Designing a Helical Binder against a Nematode Protein-Disulfide Reductase

The target is a protein-disulfide reductase from the nematode Bursaphelenchus, an enzyme of the family that reduces disulfide bonds in proteins; the chain used here may be only one domain of it.

Target sequence: MADLLKTAQLFRNDPKGPKQVASEELRGKVVGLFFAAKWNPTCVDFTDWLKHFYQLANKDKHQFEIVFISRDHSEKDMKEYLGKHGTWLYTPYGCKTVNSLFNRYTLKQIPQLMIVQKGGTPVVDDAIDVINDPKVDAPGLVAKWKNLTTE

The site is assembled from several separate stretches of this chain. W39 and N40 lie in a loop that runs into a helix carrying P41, T42 and D45. R71 and H73 sit in a second loop, with D77 in the helix beyond it, and a third loop supplies K108, Q109, I110 and P111. The surface therefore offers an aromatic ring at W39, positive charge at R71 and K108, negative charge at D45 and D77, and a histidine, H73, that can both pack and hydrogen-bond.

The binder is a small four-helix protein of 82 residues.

Starting binder sequence: GVSFAELDRNLKEIIKLLEGGKLSDLDRVAKIVKKDPSTDVITLLTNFLDKYKKKAKRNGGKAKFLKIIAFLQRVIKEAKAQ

This is the structural model for those sequences.
Amino acid sequence: MADLLKTAQLFRNDPKGPKQVASEELRGKVVGLFFAAKWNPTCVDFTDWLKHFYQLANKDKHQFEIVFISRDHSEKDMKEYLGKHGTWLYTPYGCKTVNSLFNRYTLKQIPQLMIVQKGGTPVVDDAIDVINDPKVDAPGLVAKWKNLTTE
Amino acid sequence: GVSFAELDRNLKEIIKLLEGGKLSDLDRVAKIVKKDPSTDVITLLTNFLDKYKKKAKRNGGKAKFLKIIAFLQRVIKEAKAQ
């Protein structure tokens, strides 16, 4: 994953406060890009389920990482929304990385959870529906996504 | 385009009107969308379209929900054409 997010600033949404992390921490993990905003009630509803999925997927090993890319209209709104998130990563509000990623993928809709390879090519264009399945096997699904990556 | 403050007001009003689900409120939604056919408004309308499709499926195609679906499809199409 270093190639796509190589120059990005990444922060972990830690309960003790934001912790900057190097993009090398994504190495070896399945990466989901989470495009969302607090103003969108569908995003907020999905976030609760995504926290549960993230915990289950990472129960035995931290194999799945999420990077939140905000479409909020203020840093204040993004920070309030982060209070509802799990302990995954995010990009700073309004940074070059946010603009670059929205342009790169020509995103038409939020929420969207895109499972990407190291160079940024999606292996799953949108994982929301499969994650929302109440019968989902979180570790098994992440293992399936890992097997789709060729980088 | 509109300011972020106006966009936020528009999004909040659309949310209120569509969550209420009254057919009589749809003209107000259409007026807002015509003035603000932004990507965020279109995204919100698309989210509500999916929500009402699911409601209709669960409720045997209740006529009210089908009318809201048809309305949302029309205004999304019109907004994208602007």

Helices 1 and 3 face the target. From helix 1, F4 and L7 pack on H73, D8 hydrogen-bonds to H73 while lying near the like-charged D77, L11 covers W39, and I15 rests on P41. From helix 3, D40 forms a salt bridge with R71 and a hydrogen bond to H73, T43 meets the loop at K108 to I110, and N47 hydrogen-bonds to N40 and to the backbone of I110.

Structures and rankings alike come from computation, and no experiment stands behind any of them. Each candidate below is compared with the parent sequence, meaning the best design so far.

The first candidate carries F4L and L7M, both on helix 1. Against the target, the pair makes for a worse binder, by prediction. In the parent sequence F4 and L7 both pack on the target's H73. L4 still does, but M7 hardly reaches it. A plausible reason is the loss of packing at H73, though the two mutations are not separated here. The parent sequence stays as it was.

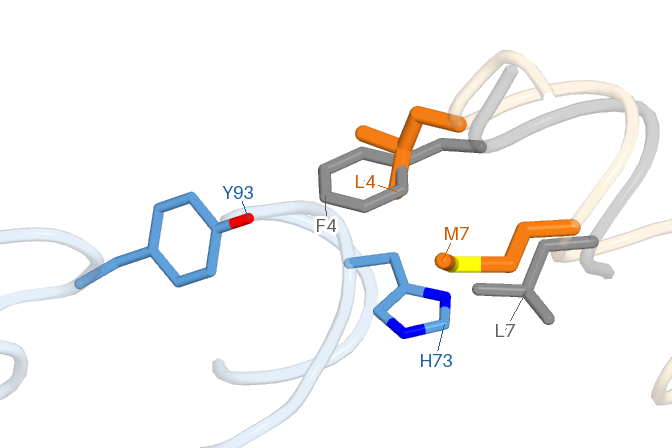
F4L and L7M near the target's H73 and Y93, with the old side chains in gray, the new ones in orange and the target's residues in blue. The close-ups each come from a single predicted structure, whose polar contacts are dashed; the text goes by what most predictions agree on, which may be fewer bonds.

The next candidate joins F4N to I15T, again on helix 1. Predicted affinity for the target after F4N and I15T: improved. Two hydrophobic side chains become polar, yet the contacts keep their partners: N4 packs on H73 as F4 did, and T15 packs on P41 as I15 did. The contacts do not explain the gain, nor show which mutation brings it. Both enter the parent sequence.

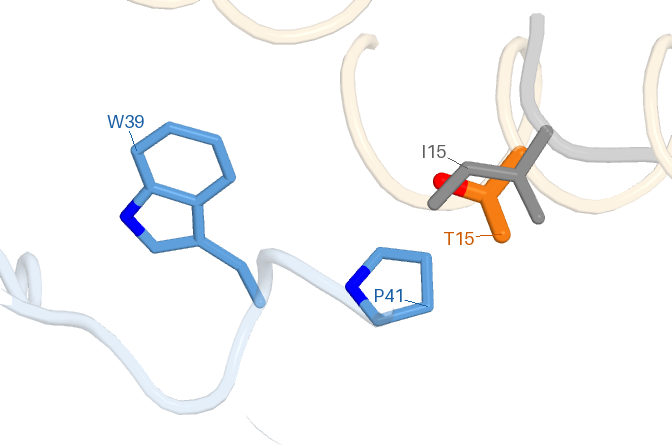
I15T beside the target's W39 and P41.

F48L and K51L come next, both on helix 3. Should they be made, recognition of the target is expected to deteriorate. F48 touches P41 only lightly in the parent sequence, and L48 has no steady contact at all; position 51 grazes T42 before and after. Elsewhere, K12 gains a salt bridge with the target's D77, while N4 loses its packing on H73. The smaller, non-aromatic leucine at 48 may cover P41 less well, and the new salt bridge evidently does not make up the difference. The parent sequence is kept.

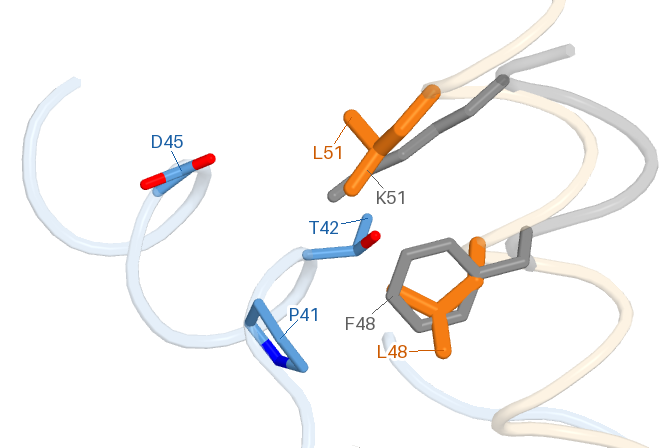
K51L and F48L near the target's P41, T42 and D45.

Consider T43I, a single mutation in the middle of helix 3, which is predicted to improve binding. T43 packs on Q109 and I110. I43 packs on W39, K108 and Q109 instead, and its backbone hydrogen-bonds to Q109. Isoleucine is larger and more hydrophobic than threonine, which probably suits a position that can reach the ring of W39. As the only mutation made, it can be given the credit, and it joins the parent sequence.

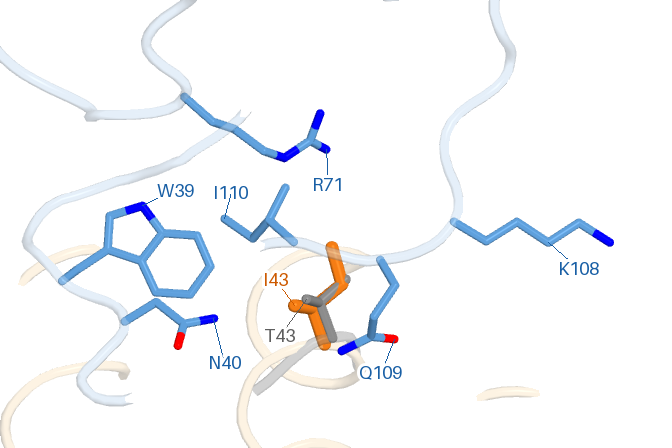
T43I among the target's W39, N40, R71, K108, Q109 and I110.

The following candidate combines L11S on helix 1 with T46A on helix 3. The L11S and T46A variant shows far poorer binding in the model. S11 still packs on W39, as L11 does, but with a small polar side chain in place of a hydrophobic one. A46 loses the packing that T46 had on Q109. D8 gains packing on H73, without rescuing the design. Less hydrophobic cover over W39 is a likely contributor, but the share owed to each mutation is unknown. The parent sequence does not change.

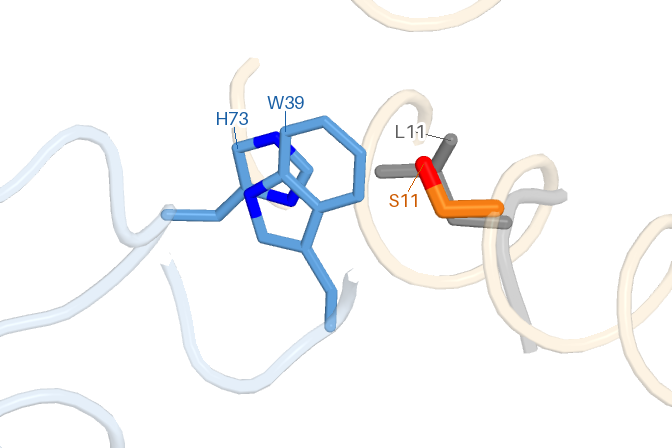
L11S near the target's W39 and H73.

L11 is mutated again, this time as L11R together with L44N on helix 3. Tried L11R and L44N; binding to the target drops sharply, per model. In the parent sequence L11 packs on W39, and L44 lightly touches W39 and P41. For the mutant, the model does not settle on a placement it can trust, so no new contacts can be read. Putting a charged and a polar side chain where two leucines met a largely hydrophobic patch is the probable trouble. The parent sequence stands.

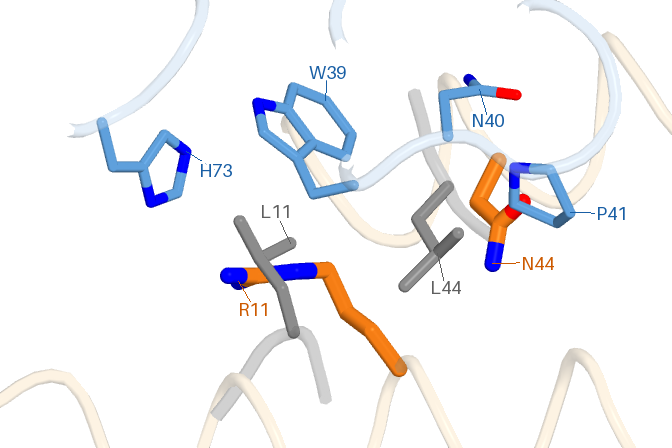
L44N and L11R near the target's W39, N40, P41 and H73.

D40Q changes one residue near the start of helix 3. Against the target, D40Q makes for a much worse binder, by prediction. D40 packs on W39 and R71, forms a salt bridge with R71 and hydrogen-bonds to H73. Glutamine is polar but uncharged, so it cannot form that salt bridge, which is the simplest explanation for the fall. The modelled position of Q40 is too uncertain to show what replaces these contacts. D40 remains in the parent sequence.

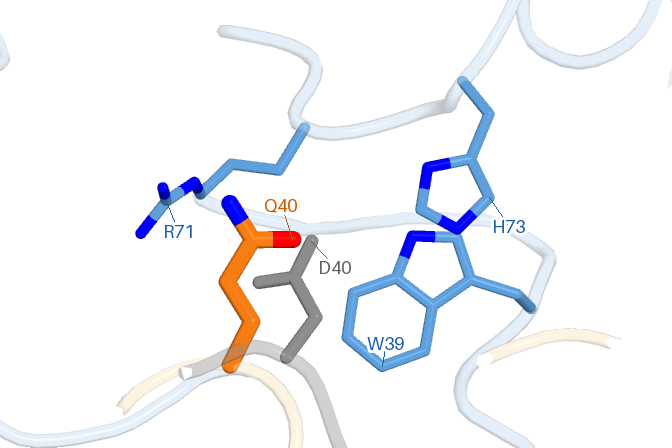
D40Q near the target's W39, R71 and H73.

The same position is tested with its charge retained: D40E, paired with L7F on helix 1. Predicted affinity for the target after L7F and D40E: greatly reduced. Glutamate carries the same charge as aspartate on a longer side chain, and phenylalanine is bulkier than the leucine that packs on H73. Either change in size could upset a close fit, but the pair cannot be untangled, and again the modelled interface is too uncertain to read. The parent sequence keeps L7 and D40.

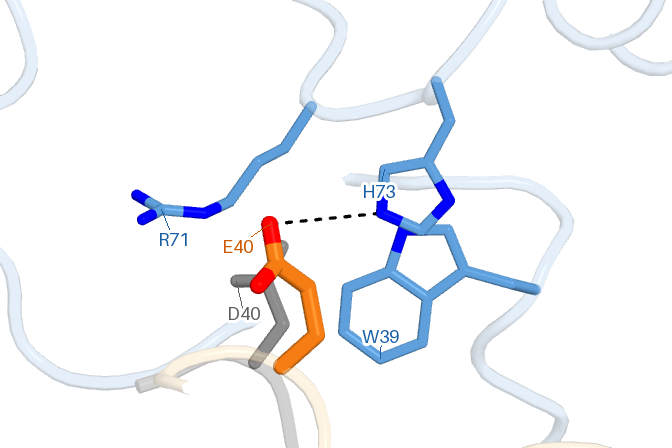
D40E near the target's W39, R71 and H73.

V29I on helix 2 and K64E on helix 4 lie away from the interface. Should they be made, recognition of the target is expected to improve. Neither position has a steady contact with the target before or after. The one reported gain is at D8, which now packs on H73. Any benefit must be indirect, and the contacts do not say how it arises or which mutation matters. Both are carried into the parent sequence.

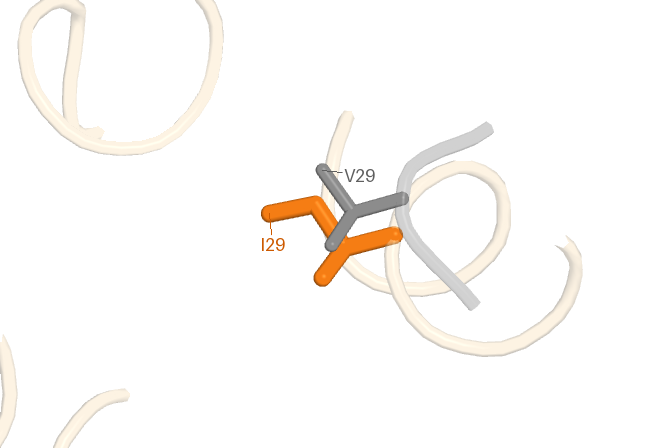
V29I, with no target residue close enough to be drawn.

Consider E19R, near the end of helix 1, with Q73E on helix 4, a pair predicted to leave binding about the same. E19 only brushes P41, and R19 does likewise, even though the charge is reversed. Position 73 has no steady contact with either residue. P41 has no charge to answer the swap, which fits the flat result. The parent sequence is left alone.

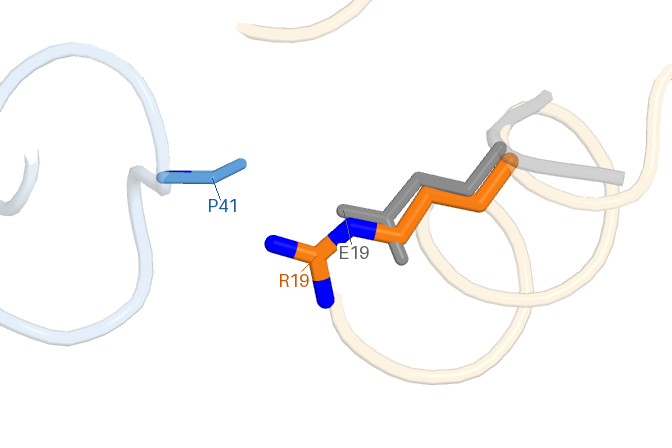
E19R beside the target's P41.

E19R is then made by itself. The E19R variant shows essentially unchanged binding in the model. The light touch on P41 persists, and nothing else of note shifts. On its own, then, the charge reversal at this position appears close to neutral. It is not carried forward.

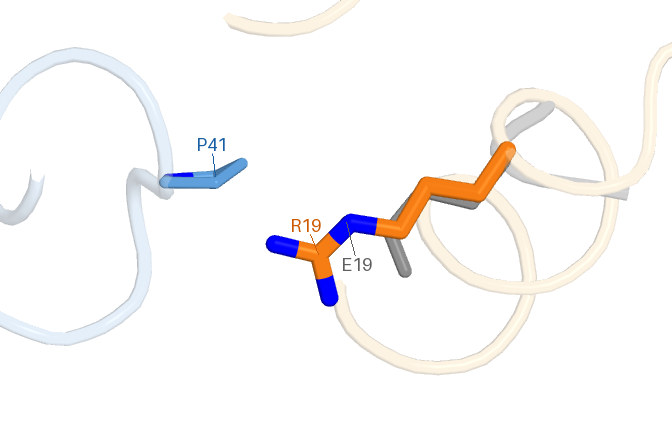
E19R, as a single mutation, beside the target's P41.

N4A returns to the first turn of helix 1. Tried N4A; binding to the target drops, per model. In the present parent sequence N4 packs on H73 and its side chain hydrogen-bonds to that residue's backbone. A4 barely reaches H73. D8 also loses its hydrogen bond and packing there, and I43 loses its packing on W39. Alanine has no side-chain group for hydrogen bonding, so losing that bond probably accounts for part of the fall. N4 stays.

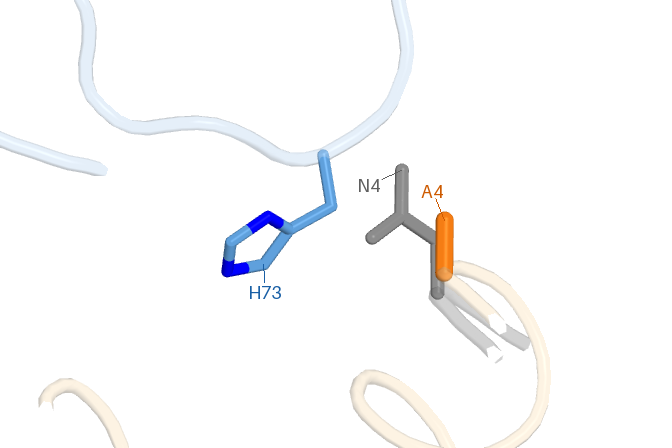
N4A beside the target's H73.

E19R appears once more, now with A63P on helix 4. Against the target, the pair makes for a practically unchanged binder, by prediction. R19 touches P41 as lightly as E19 does, and position 63 is clear of the target in both forms. D40 loses its packing on R71, yet the ranking hardly moves. Proline often disturbs helices, so the flat result is no assurance that A63P is harmless to the fold. The parent sequence holds.

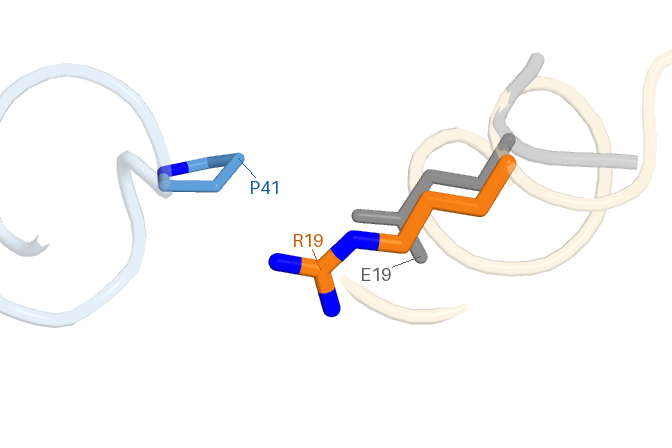
E19R, from the candidate that also carries A63P, beside the target's P41.

D8W on helix 1 is combined with F48R on helix 3. Predicted affinity for the target after D8W and F48R: greatly reduced. D8 hydrogen-bonds to H73 and packs on it, despite its like charge near D77; W8 hydrogen-bonds to D77 instead. F48 packs on P41, while R48 hydrogen-bonds to T42. I43 loses its backbone hydrogen bond to Q109, and L44 its packing on P41. New hydrogen bonds apparently do not repay the lost contacts at H73 and P41, though the two mutations cannot be judged apart. The parent sequence is retained.

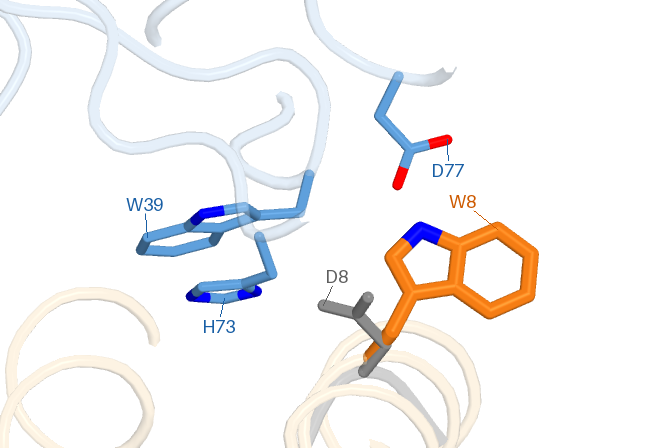
D8W near the target's W39, H73 and D77.

K12A now accompanies E19R, both on helix 1. Should they be made, recognition of the target is expected to improve. Neither K12 nor A12 has a steady contact with the target, and R19 merely grazes P41 as before. Because E19R alone leaves this same parent sequence about where it was, the gain seems to depend on K12A, but the contacts do not reveal why. Both mutations join the parent sequence.

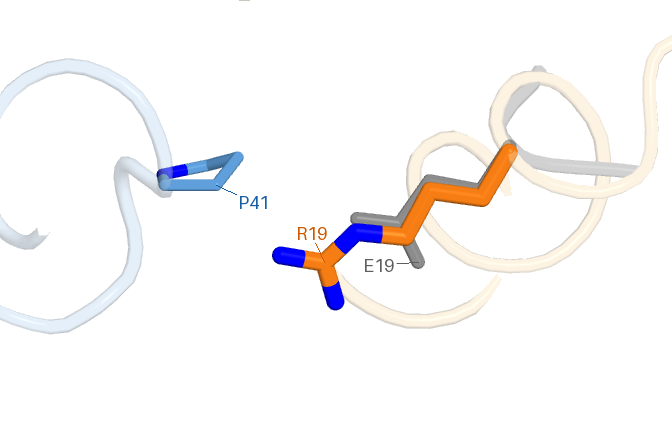
E19R, from the candidate that also carries K12A, beside the target's P41.

Consider L7Y on helix 1 with F48W on helix 3, a pair predicted to worsen binding severely. Y7 still packs on H73, as L7 does, but W48 loses the steady packing that F48 has on P41, and N4 no longer packs on H73. Both replacements are larger, and one reading is that neither place has room for the added bulk. The parent sequence remains the one containing K12A and E19R.

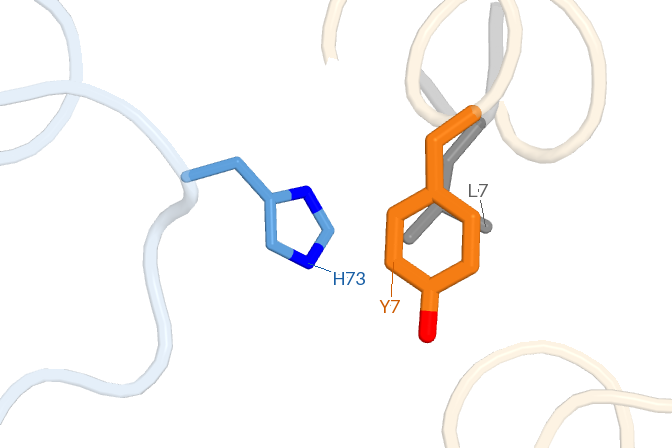
L7Y beside the target's H73.

That parent sequence is the best design overall. It differs from the starting binder by F4N, K12A, I15T, E19R, V29I, T43I and K64E, and its predicted binding is far better, with an interface modelled confidently.

Final binder sequence: GVSNAELDRNLAEITKLLRGGKLSDLDRIAKIVKKDPSTDVIILLTNFLDKYKKKAKRNGGKAEFLKIIAFLQRVIKEAKAQ

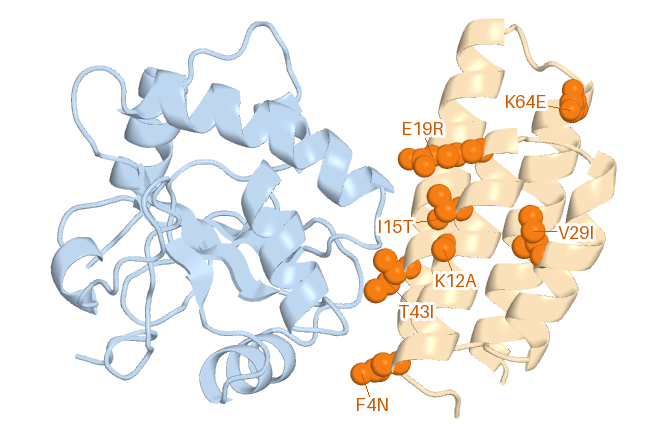
The whole final complex, with the target in pale blue, the binder in pale orange and the side chains that differ from the start as orange spheres.

What this target wants from a binder, as far as the predictions go, is two helices that each do a distinct job. On helix 3, D40 is the clearest requirement: a short, negatively charged side chain that pairs with R71 and hydrogen-bonds to H73. Removing the charge is predicted to be very costly, and lengthening the side chain fared no better, though only alongside L7F. Position 43 favors a hydrophobic residue, isoleucine over threonine, against W39, K108 and Q109. F48 packs on P41, and leucine, arginine and tryptophan all accompany losses there, each with a second mutation present. N47, never varied, hydrogen-bonds to N40 and the backbone of I110, and is sensibly kept.

On helix 1, position 4 favors asparagine, whose side chain hydrogen-bonds to the backbone of H73; alanine is predicted to be worse. Leucine is the safest choice at 7, against H73, and at 11, against W39, since every replacement tried falls behind, though never in isolation. D8 is best left as the partner of H73, with the same reservation. Position 12 seems better as alanine than lysine, while position 19 accepts either charge.

The predictions advise against polar or charged residues over W39, against extra bulk beside H73, and against trading established contacts for a new hydrogen bond or salt bridge elsewhere. They also suggest that residues far from the target, such as 29 and 64, can matter, for reasons the contacts leave open.